# Shaping a minibinder against an Acidithiobacillus peptidase C39-like protein

Target, a peptidase C39-like domain-containing protein from Acidithiobacillus (possibly a single domain of it): MHKYQGSLDGLCGPYAVVNAFHLLGCDDEVLEDIFKVACQSPVRSRWPDLLWEGTGLGDLQRMIRSVMKLPCIDTSDLKVVYPFLNNNYVNTKNYWEHFCGFTDNERFKCGILGLHSPGEHWIVFKREGRLIEFYDSSPKRPRIRKRIRSIDAAGRRRKPANWLVEPRETILFQSRS

Starting minibinder, 68 residues: SIERRLEEVKEALRQVFRARGASDEELEVVWEVLKSLYSDEEIIELLWDRLMSVPPGREYLERVFRER

Modelled complex:
Amino acid sequence: MHKYQGSLDGLCGPYAVVNAFHLLGCDDEVLEDIFKVACQSPVRSRWPDLLWEGTGLGDLQRMIRSVMKLPCIDTSDLKVVYPFLNNNYVNTKNYWEHFCGFTDNERFKCGILGLHSPGEHWIVFKREGRLIEFYDSSPKRPRIRKRIRSIDAAGRRRKPANWLVEPRETILFQSRS
Amino acid sequence: SIERRLEEVKEALRQVFRARGASDEELEVVWEVLKSLYSDEEIIELLWDRLMSVPPGREYLERVFRER
Repeated sequence: MHKYQGSLDGLCGPYAVVNAFHLLGCDDEVLEDIFKVACQSPVRSRWPDLLWEGTGLGDLQRMIRSVMKLPCIDTSDLKVVYPFLNNNYVNTKNYWEHFCGFTDNERFKCGILGLHSPGEHWIVFKREGRLIEFYDSSPKRPRIRKRIRSIDAAGRRRKPANWLVEPRETILFQSRS
Repeated sequence: SIERRLEEVKEALRQVFRARGASDEELEVVWEVLKSLYSDEEIIELLWDRLMSVPPGREYLERVFRER
């Protein structure tokens, strides 16, 4: 079950984009097209290194923009928000308070987070009350539910075993109305 | 030949993909992207050292090299 341990982790970004659009309602038949477009979206110079080193936030922004242009996907009611791009948070508690404000909204659908611990990784999530449900492989196989309080942010882990997210690497998918 | 070396590079990349649990179909999508960006010679040059830097790739390429 450890599909990204130890080797070619660089495609977790494209997979996160595919998984996000699957949660947004795209059919299985479209997902391969989404993966292909996502892989084609980073600037040429990111290849081939991204296969090993992974994708950054800028790469994912390009991927999401390119995927939203696909004619087979209706994105007219879809809004993508990057709420912490400008480092507008003061600590872990403040980050999670704002995160909950954005994700407790009935318009919120799903999102993508950048993990920096236990390893650098892009992961898809939904909210489930005080829990976050993470989708790490297939959208049809929810893997991990964690309490928000058990996840650290902003480069500081309170406990060695805690996951650590990078607040700037927060991507939210919302309906417009 | 370039054709043979390209096939060896693709197969080495497949071993790396399989080691992470990726499907052969996902490999084919990535391979199509690489072919759209680079010539065959460029793919070989760009990927060889990277594939040699990871165990599944290195093990495959060393084995192929030894069998020559």

All structures and outcomes here were computed, and none was measured at the bench.

The binder met the site with three helices. Helix 1 lay against target L8 and L11. Helix 2 ran past target Y15, F35, K36 and C39 to W47, where binder L37 and Y38 also hydrogen-bonded to R44. Helix 3 covered target P48 and W52 and made a salt bridge to target E53. Each design below was built from the best design so far and compared with it. Swaps always refer to binder residues.

## Design 1: L46->A/L51->Q

With L46->A/L51->Q, predicted affinity fell. In helix 3, binder L46 had rested on target P48 and binder L51 on target W52. Shortening one leucine and making the other polar probably weakened this nonpolar cover, though the variant could not be placed reliably.

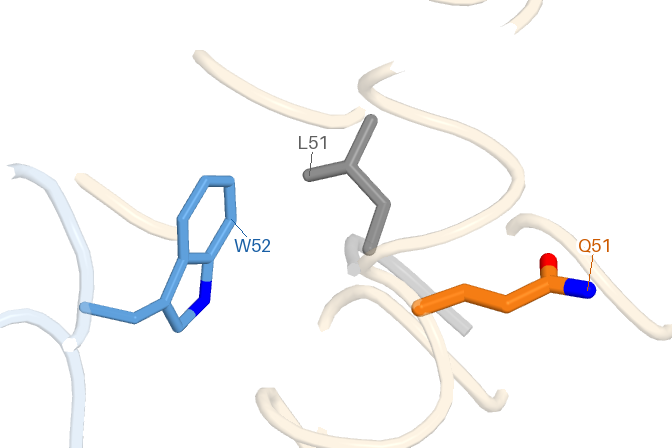
L51->Q near target W52, overlaid on the earlier pose, with the old side chain gray, the new one orange and target residues blue. These views use one predicted model apiece and draw its polar contacts as dashes; the text goes by what most predictions agree on, which may be fewer bonds.

## Design 2: E26->H/L34->V

The helix 2 swaps E26->H/L34->V ranked about level with the start, which stayed in place. Histidine kept glutamate's hydrogen bond and packing with target Y15 and added contact with F35. The smaller valine still reached target W47. Elsewhere, binder R20 gained a salt bridge to target D9, but the extra contacts brought no net benefit.

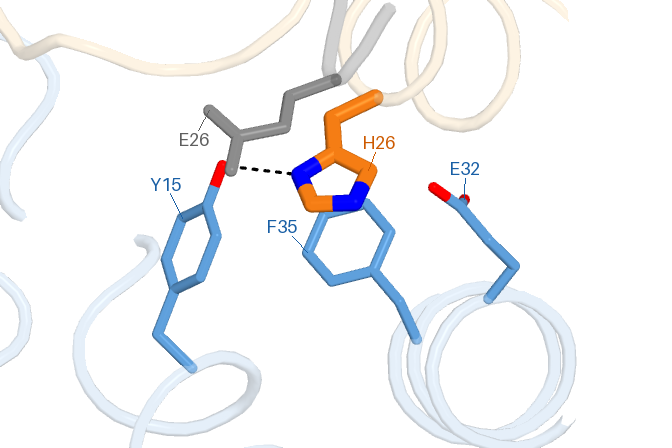
E26->H beside target Y15, E32 and F35.

## Design 3: L47->V/R50->M

L47->V/R50->M was predicted to bind worse. Binder L47 had spanned target P48 and W52, while binder R50 had leaned on W52 and paired with target E53. Valine has less reach and methionine has no charge, so either might have mattered. No dependable pose emerged to settle it.

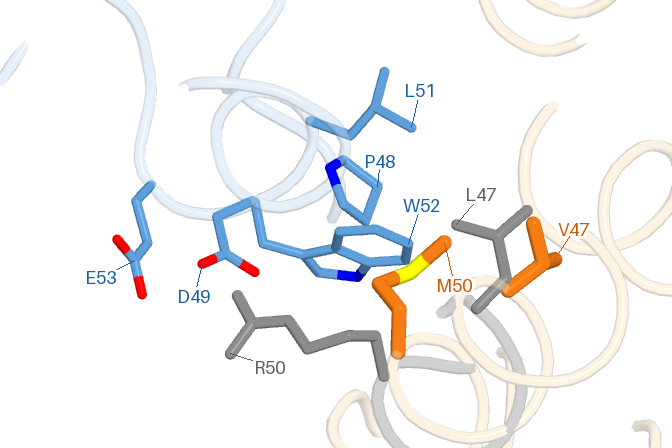
R50->M and L47->V superimposed on the earlier pose, with target P48, W52 and E53.

## Design 4: L37->V/L47->Y

Swapping L37->V/L47->Y lowered predicted affinity. Binder L37, at the end of helix 2, had lain against target W47. Valine is shorter and less favorable in helices, and tyrosine may have been too bulky beside target P48 and W52. The new binding geometry was uncertain.

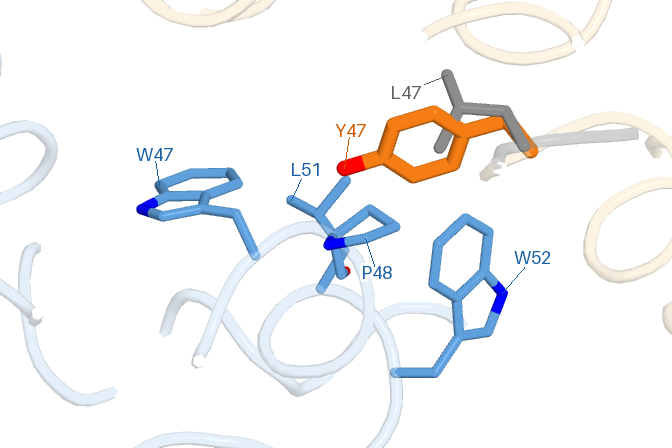
L47->Y laid over the earlier pose, near target W47, P48, L51 and W52.

## Design 5: L34->K/L46->V

L34->K/L46->V ranked far worse and yielded no trustworthy complex. The leucines had touched target W47 and P48, respectively. Since valine had been tolerated at binder position 34, a plausible cause was the cost of burying lysine's charge there, although the swap at 46 may have contributed.

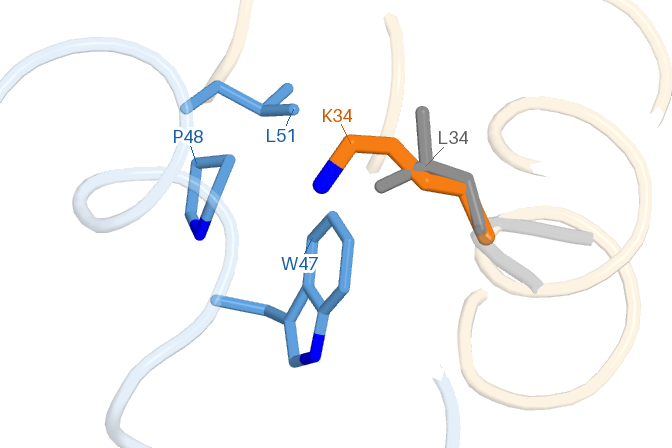
L34->K on the earlier pose, beside target W47, P48 and L51.

## Design 6: V29->D/Y38->E

Predicted affinity dropped with V29->D/Y38->E. Binder V29 had nestled against target F35 and K36. Binder Y38, in the loop after helix 2, had both packed against and hydrogen-bonded to target R44 and W47. The pose became unclear, suggesting that acids replaced this packing poorly, even with basic target residues nearby.

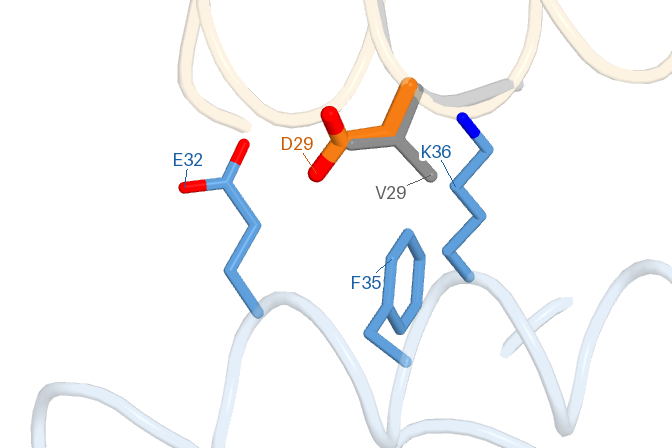
V29->D overlaid on the earlier pose, with target E32, F35 and K36.

## Design 7: V33->I/R50->Y

V33->I/R50->Y left the ranking essentially unchanged and was not kept. Isoleucine held valine's contacts with target C39 and W47 and extended to Q40. Tyrosine gave up the salt bridge to target E53 but lay against W52 and L8. The binder shifted, with R20 reaching target Y15 and S137 while binder L47 left target P48, so gains and losses may have cancelled.

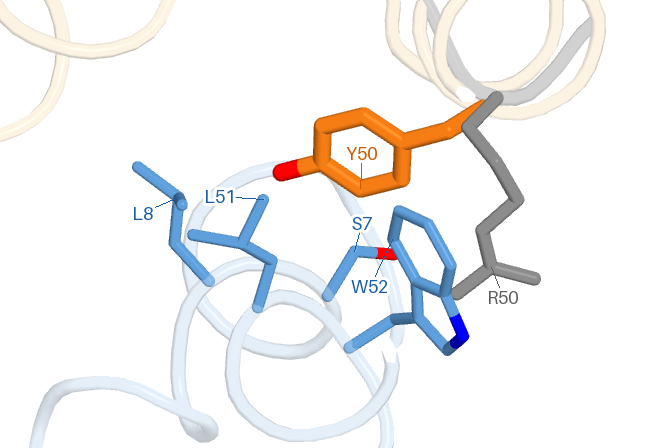
R50->Y near target L8 and W52, with the old binder superimposed on the new pose.

## Design 8: A22->V/R50->K

A22->V/R50->K was predicted to bind about as well as the start, and was also set aside. In the loop after helix 1, valine only grazed target L11 and Y15, much as alanine had grazed Y15. Lysine stayed on target W52 without pairing with E53, a further sign that this salt bridge was dispensable.

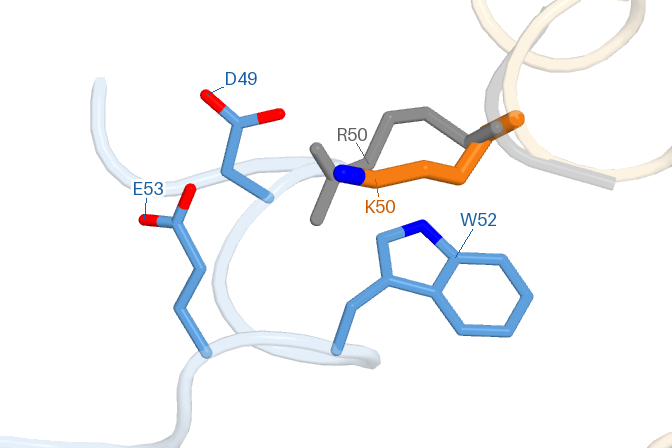
R50->K with target D49, W52 and E53.

## Design 9: L13->I/L34->Q/L46->N

With L13->I/L34->Q/L46->N, predicted affinity fell sharply, and no convincing pose remained. Binder L13 in helix 1 had only brushed target W52. The other swaps replaced the leucines on target W47 and P48 with amides, which are costly to bury without hydrogen-bond partners, making them the likelier cause.

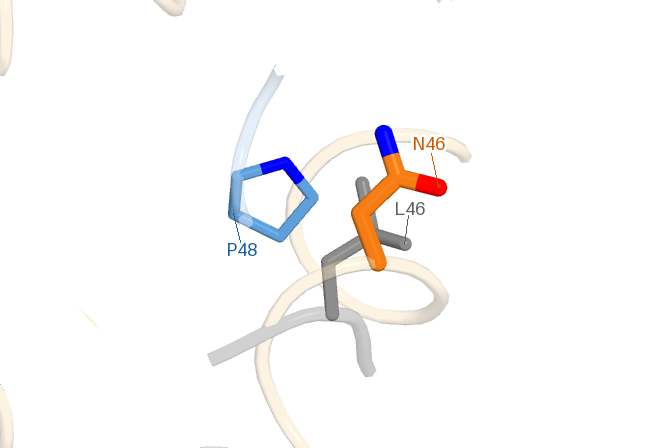
L46->N next to target P48.

## Design 10: L46->Y/L47->D

The neighboring swaps L46->Y/L47->D ranked worse. Both leucines had covered target P48, and binder L47 had also met W52. A short, charged aspartate seems ill suited to those rings, particularly with target D49 nearby. Without a reliable pose, its effect could not be separated from tyrosine's.

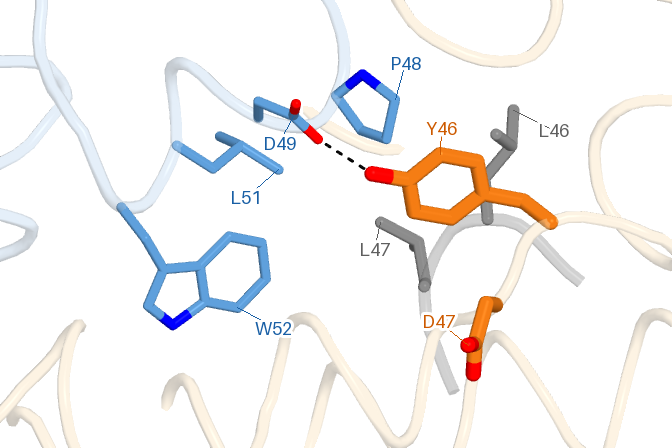
L46->Y and L47->D near target P48, D49, L51 and W52.

## Design 11: E26->L/L37->E

E26->L/L37->E was predicted to bind worse. Leucine could not supply the hydrogen bond that binder E26 had made to target Y15, and glutamate put a charge where binder L37 had met target W47. Both are plausible liabilities, but the binder's placement was too uncertain to confirm either.

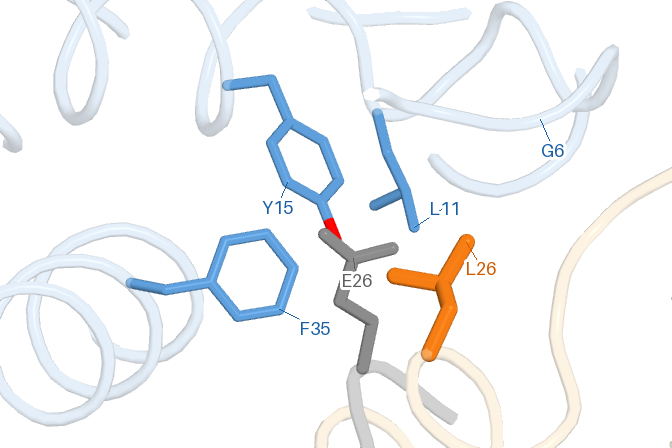
E26->L near target L11, Y15 and F35.

## Design 12: R50->E/L51->G

A large fall in predicted affinity followed R50->E/L51->G. Both binder residues had touched target W52. Glutamate may have been repelled by target D49 and E53, while glycine removed a side chain and could have loosened helix 3. The prediction offered no firm arrangement of the chains.

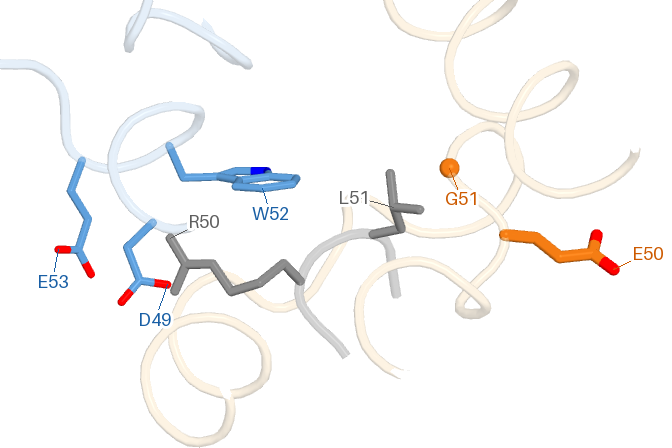
R50->E and L51->G laid over the earlier pose, with target D49, W52 and E53.

## Design 13: R20->Q/L46->R/S53->E

R20->Q/L46->R/S53->E ranked about even, so the start remained the best design so far. Glutamine kept arginine's packing on target L8 and added a hydrogen bond to its backbone. Binder position 53 made no lasting contact before or after. The new R46 still lay on target P48, perhaps because its long aliphatic stem could stand in for leucine.

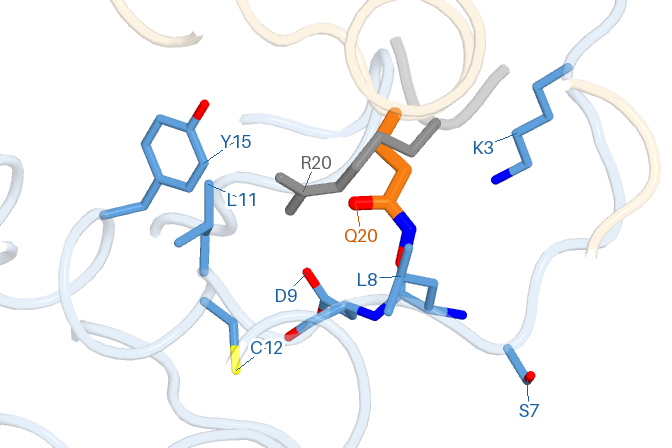
R20->Q with target S7, L8, D9 and L11.

## Design 14: E26->H/S53->E

With E26->H/S53->E, predicted affinity rose greatly, and this became the best design so far. Histidine hydrogen-bonded to target E32 as well as Y15, and its ring packed against Y15 and F35. Along helix 2, binder V29, L34 and L37 gained contacts with target C39, P48 and R44, respectively. Binder E53 had no persistent partner.

Histidine plausibly helped seat the helix, since it can donate a hydrogen bond to an acid that glutamate would repel. Yet each swap had appeared earlier in a design that ranked level, so neither can take sole credit.

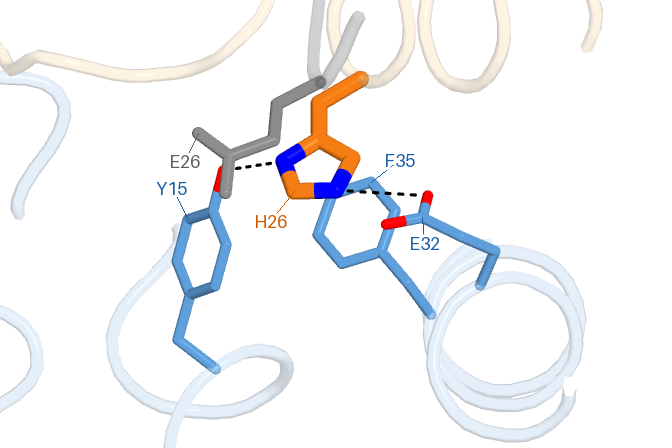
E26->H among target Y15, E32 and F35.

## Design 15: V33->E/E53->M

V33->E/E53->M ranked worse than design 14. Glutamate touched target Q40 and W47 but lacked valine's contact with C39, and binder L34 slipped off target P48. Binder position 53 still had no regular contact. Together with the tolerated isoleucine, this suggested that position 33 preferred a nonpolar side chain.

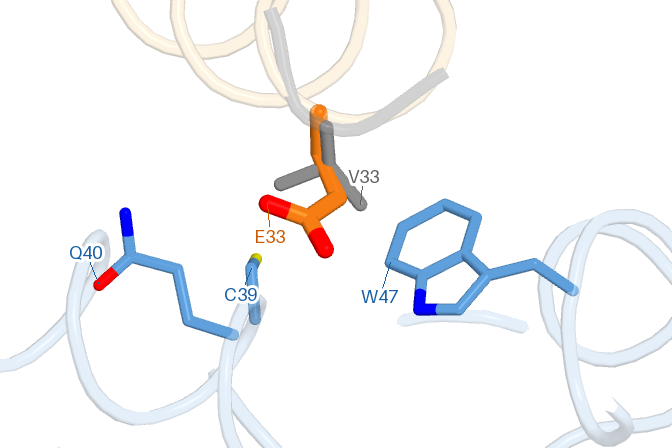
V33->E beside target C39, Q40 and W47.

## Design 16: V16->A/A22->L/V54->N

V16->A/A22->L/V54->N was predicted to bind better and replaced design 14. Alanine in helix 1 still touched target L8. Leucine packed against target Y15, which alanine and valine had only skimmed, probably thanks to its longer reach. In the loop after helix 3, asparagine traded a faint contact with target W52 for a hydrogen bond to the G6 backbone. Binder R20 also gained contacts with target M1 and D9. The swaps were not tested separately.

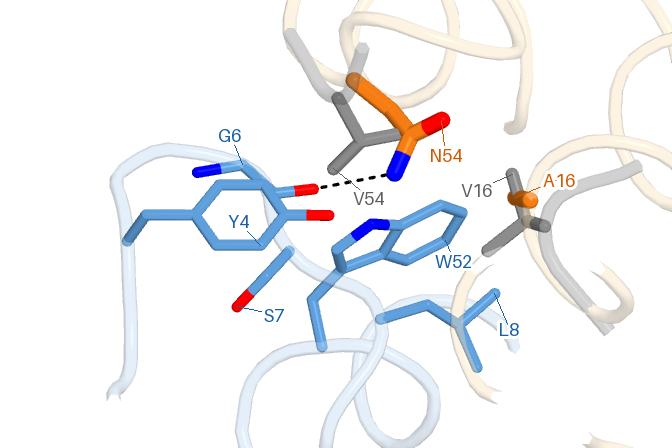
V54->N and V16->A near target G6, L8 and W52.

## Design 17: A16->K/L34->M/E53->D

Against design 16, A16->K/L34->M/E53->D ranked far worse. Lysine lost alanine's hold on target L8, whereas methionine kept leucine's contacts with W47 and P48. Aspartate lacked glutamate's light touch on target Q5 and G6, and binder N54 lost its hydrogen bond to G6. The losses clustered near the target's N-terminus, hinting that the swaps at 16 or 53 mattered most.

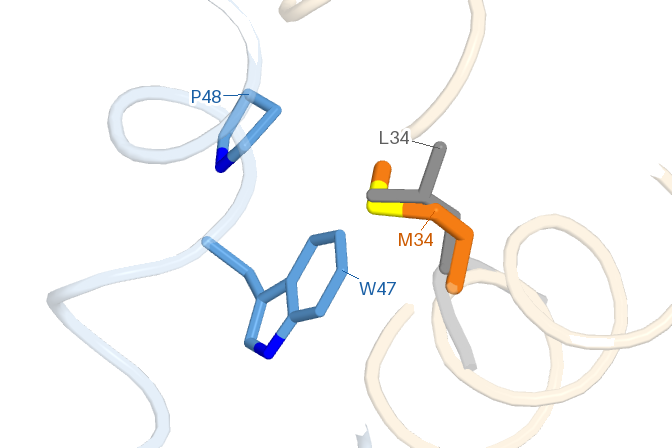
L34->M against target W47 and P48.

## Design 18: R20->Q/I43->R

R20->Q/I43->R raised predicted affinity over design 16 and was kept. Glutamine stayed on target L8 and hydrogen-bonded to the H2 backbone, giving up arginine's contact with M1 and salt bridge to D9. Binder position 43, in helix 3, had no stable target contact in either form. The contacts did not clearly explain the gain, especially as design 13 had included R20->Q and ranked level.

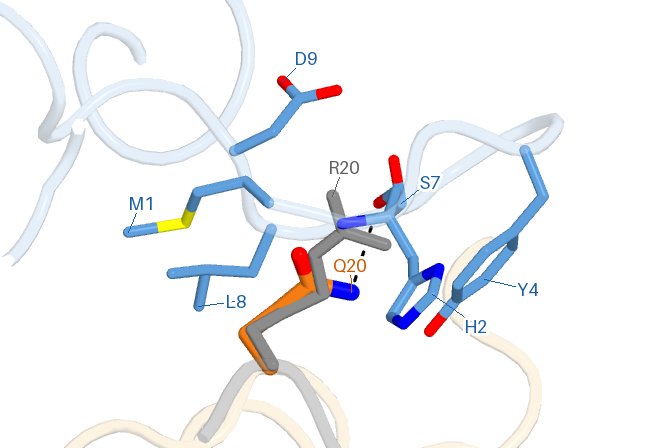
R20->Q with target M1, H2, L8 and D9.

## The final design

Design 18 was the best overall, with a confidently modelled interface and far higher predicted affinity than the start. It carried V16->A/R20->Q/A22->L/E26->H/I43->R/S53->E/V54->N.

Final sequence: SIERRLEEVKEALRQAFRAQGLSDEHLEVVWEVLKSLYSDEERIELLWDRLMENPPGREYLERVFRER

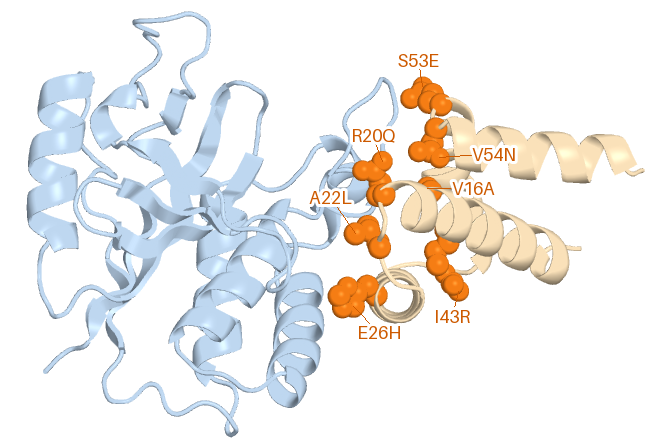
The final complex, with the target pale blue, the binder pale orange and side chains that differ from the start as orange spheres.

## What this target wants

The predictions favor a nonpolar core. Binder V29, V30, V33, L34 and L37 covered the target surface from F35 and C39 to W47 and P48, with binder Y38 adding packing and hydrogen bonds at target R44 and W47. Binder L47 bridged target P48 and W52, and binder F17 covered target L8 and L11. Long side chains suited binder positions 46 and 50, where arginine at 46 and lysine or tyrosine at 50 appeared in designs that held level.

Around that core, the predictions favor histidine at binder position 26 for target Y15, E32 and F35, leucine at 22 for Y15, and a small nonpolar residue at 16 for L8. Amides at binder positions 20 and 54 suited the exposed backbone of the target's N-terminal loop.

They disfavor acids at binder positions 29, 33, 37, 38, 47 and 50, lysine at 16, polar residues at 34, and replacing binder L47 or L51. Because every design combined swaps, these preferences are inferences from groups of changes.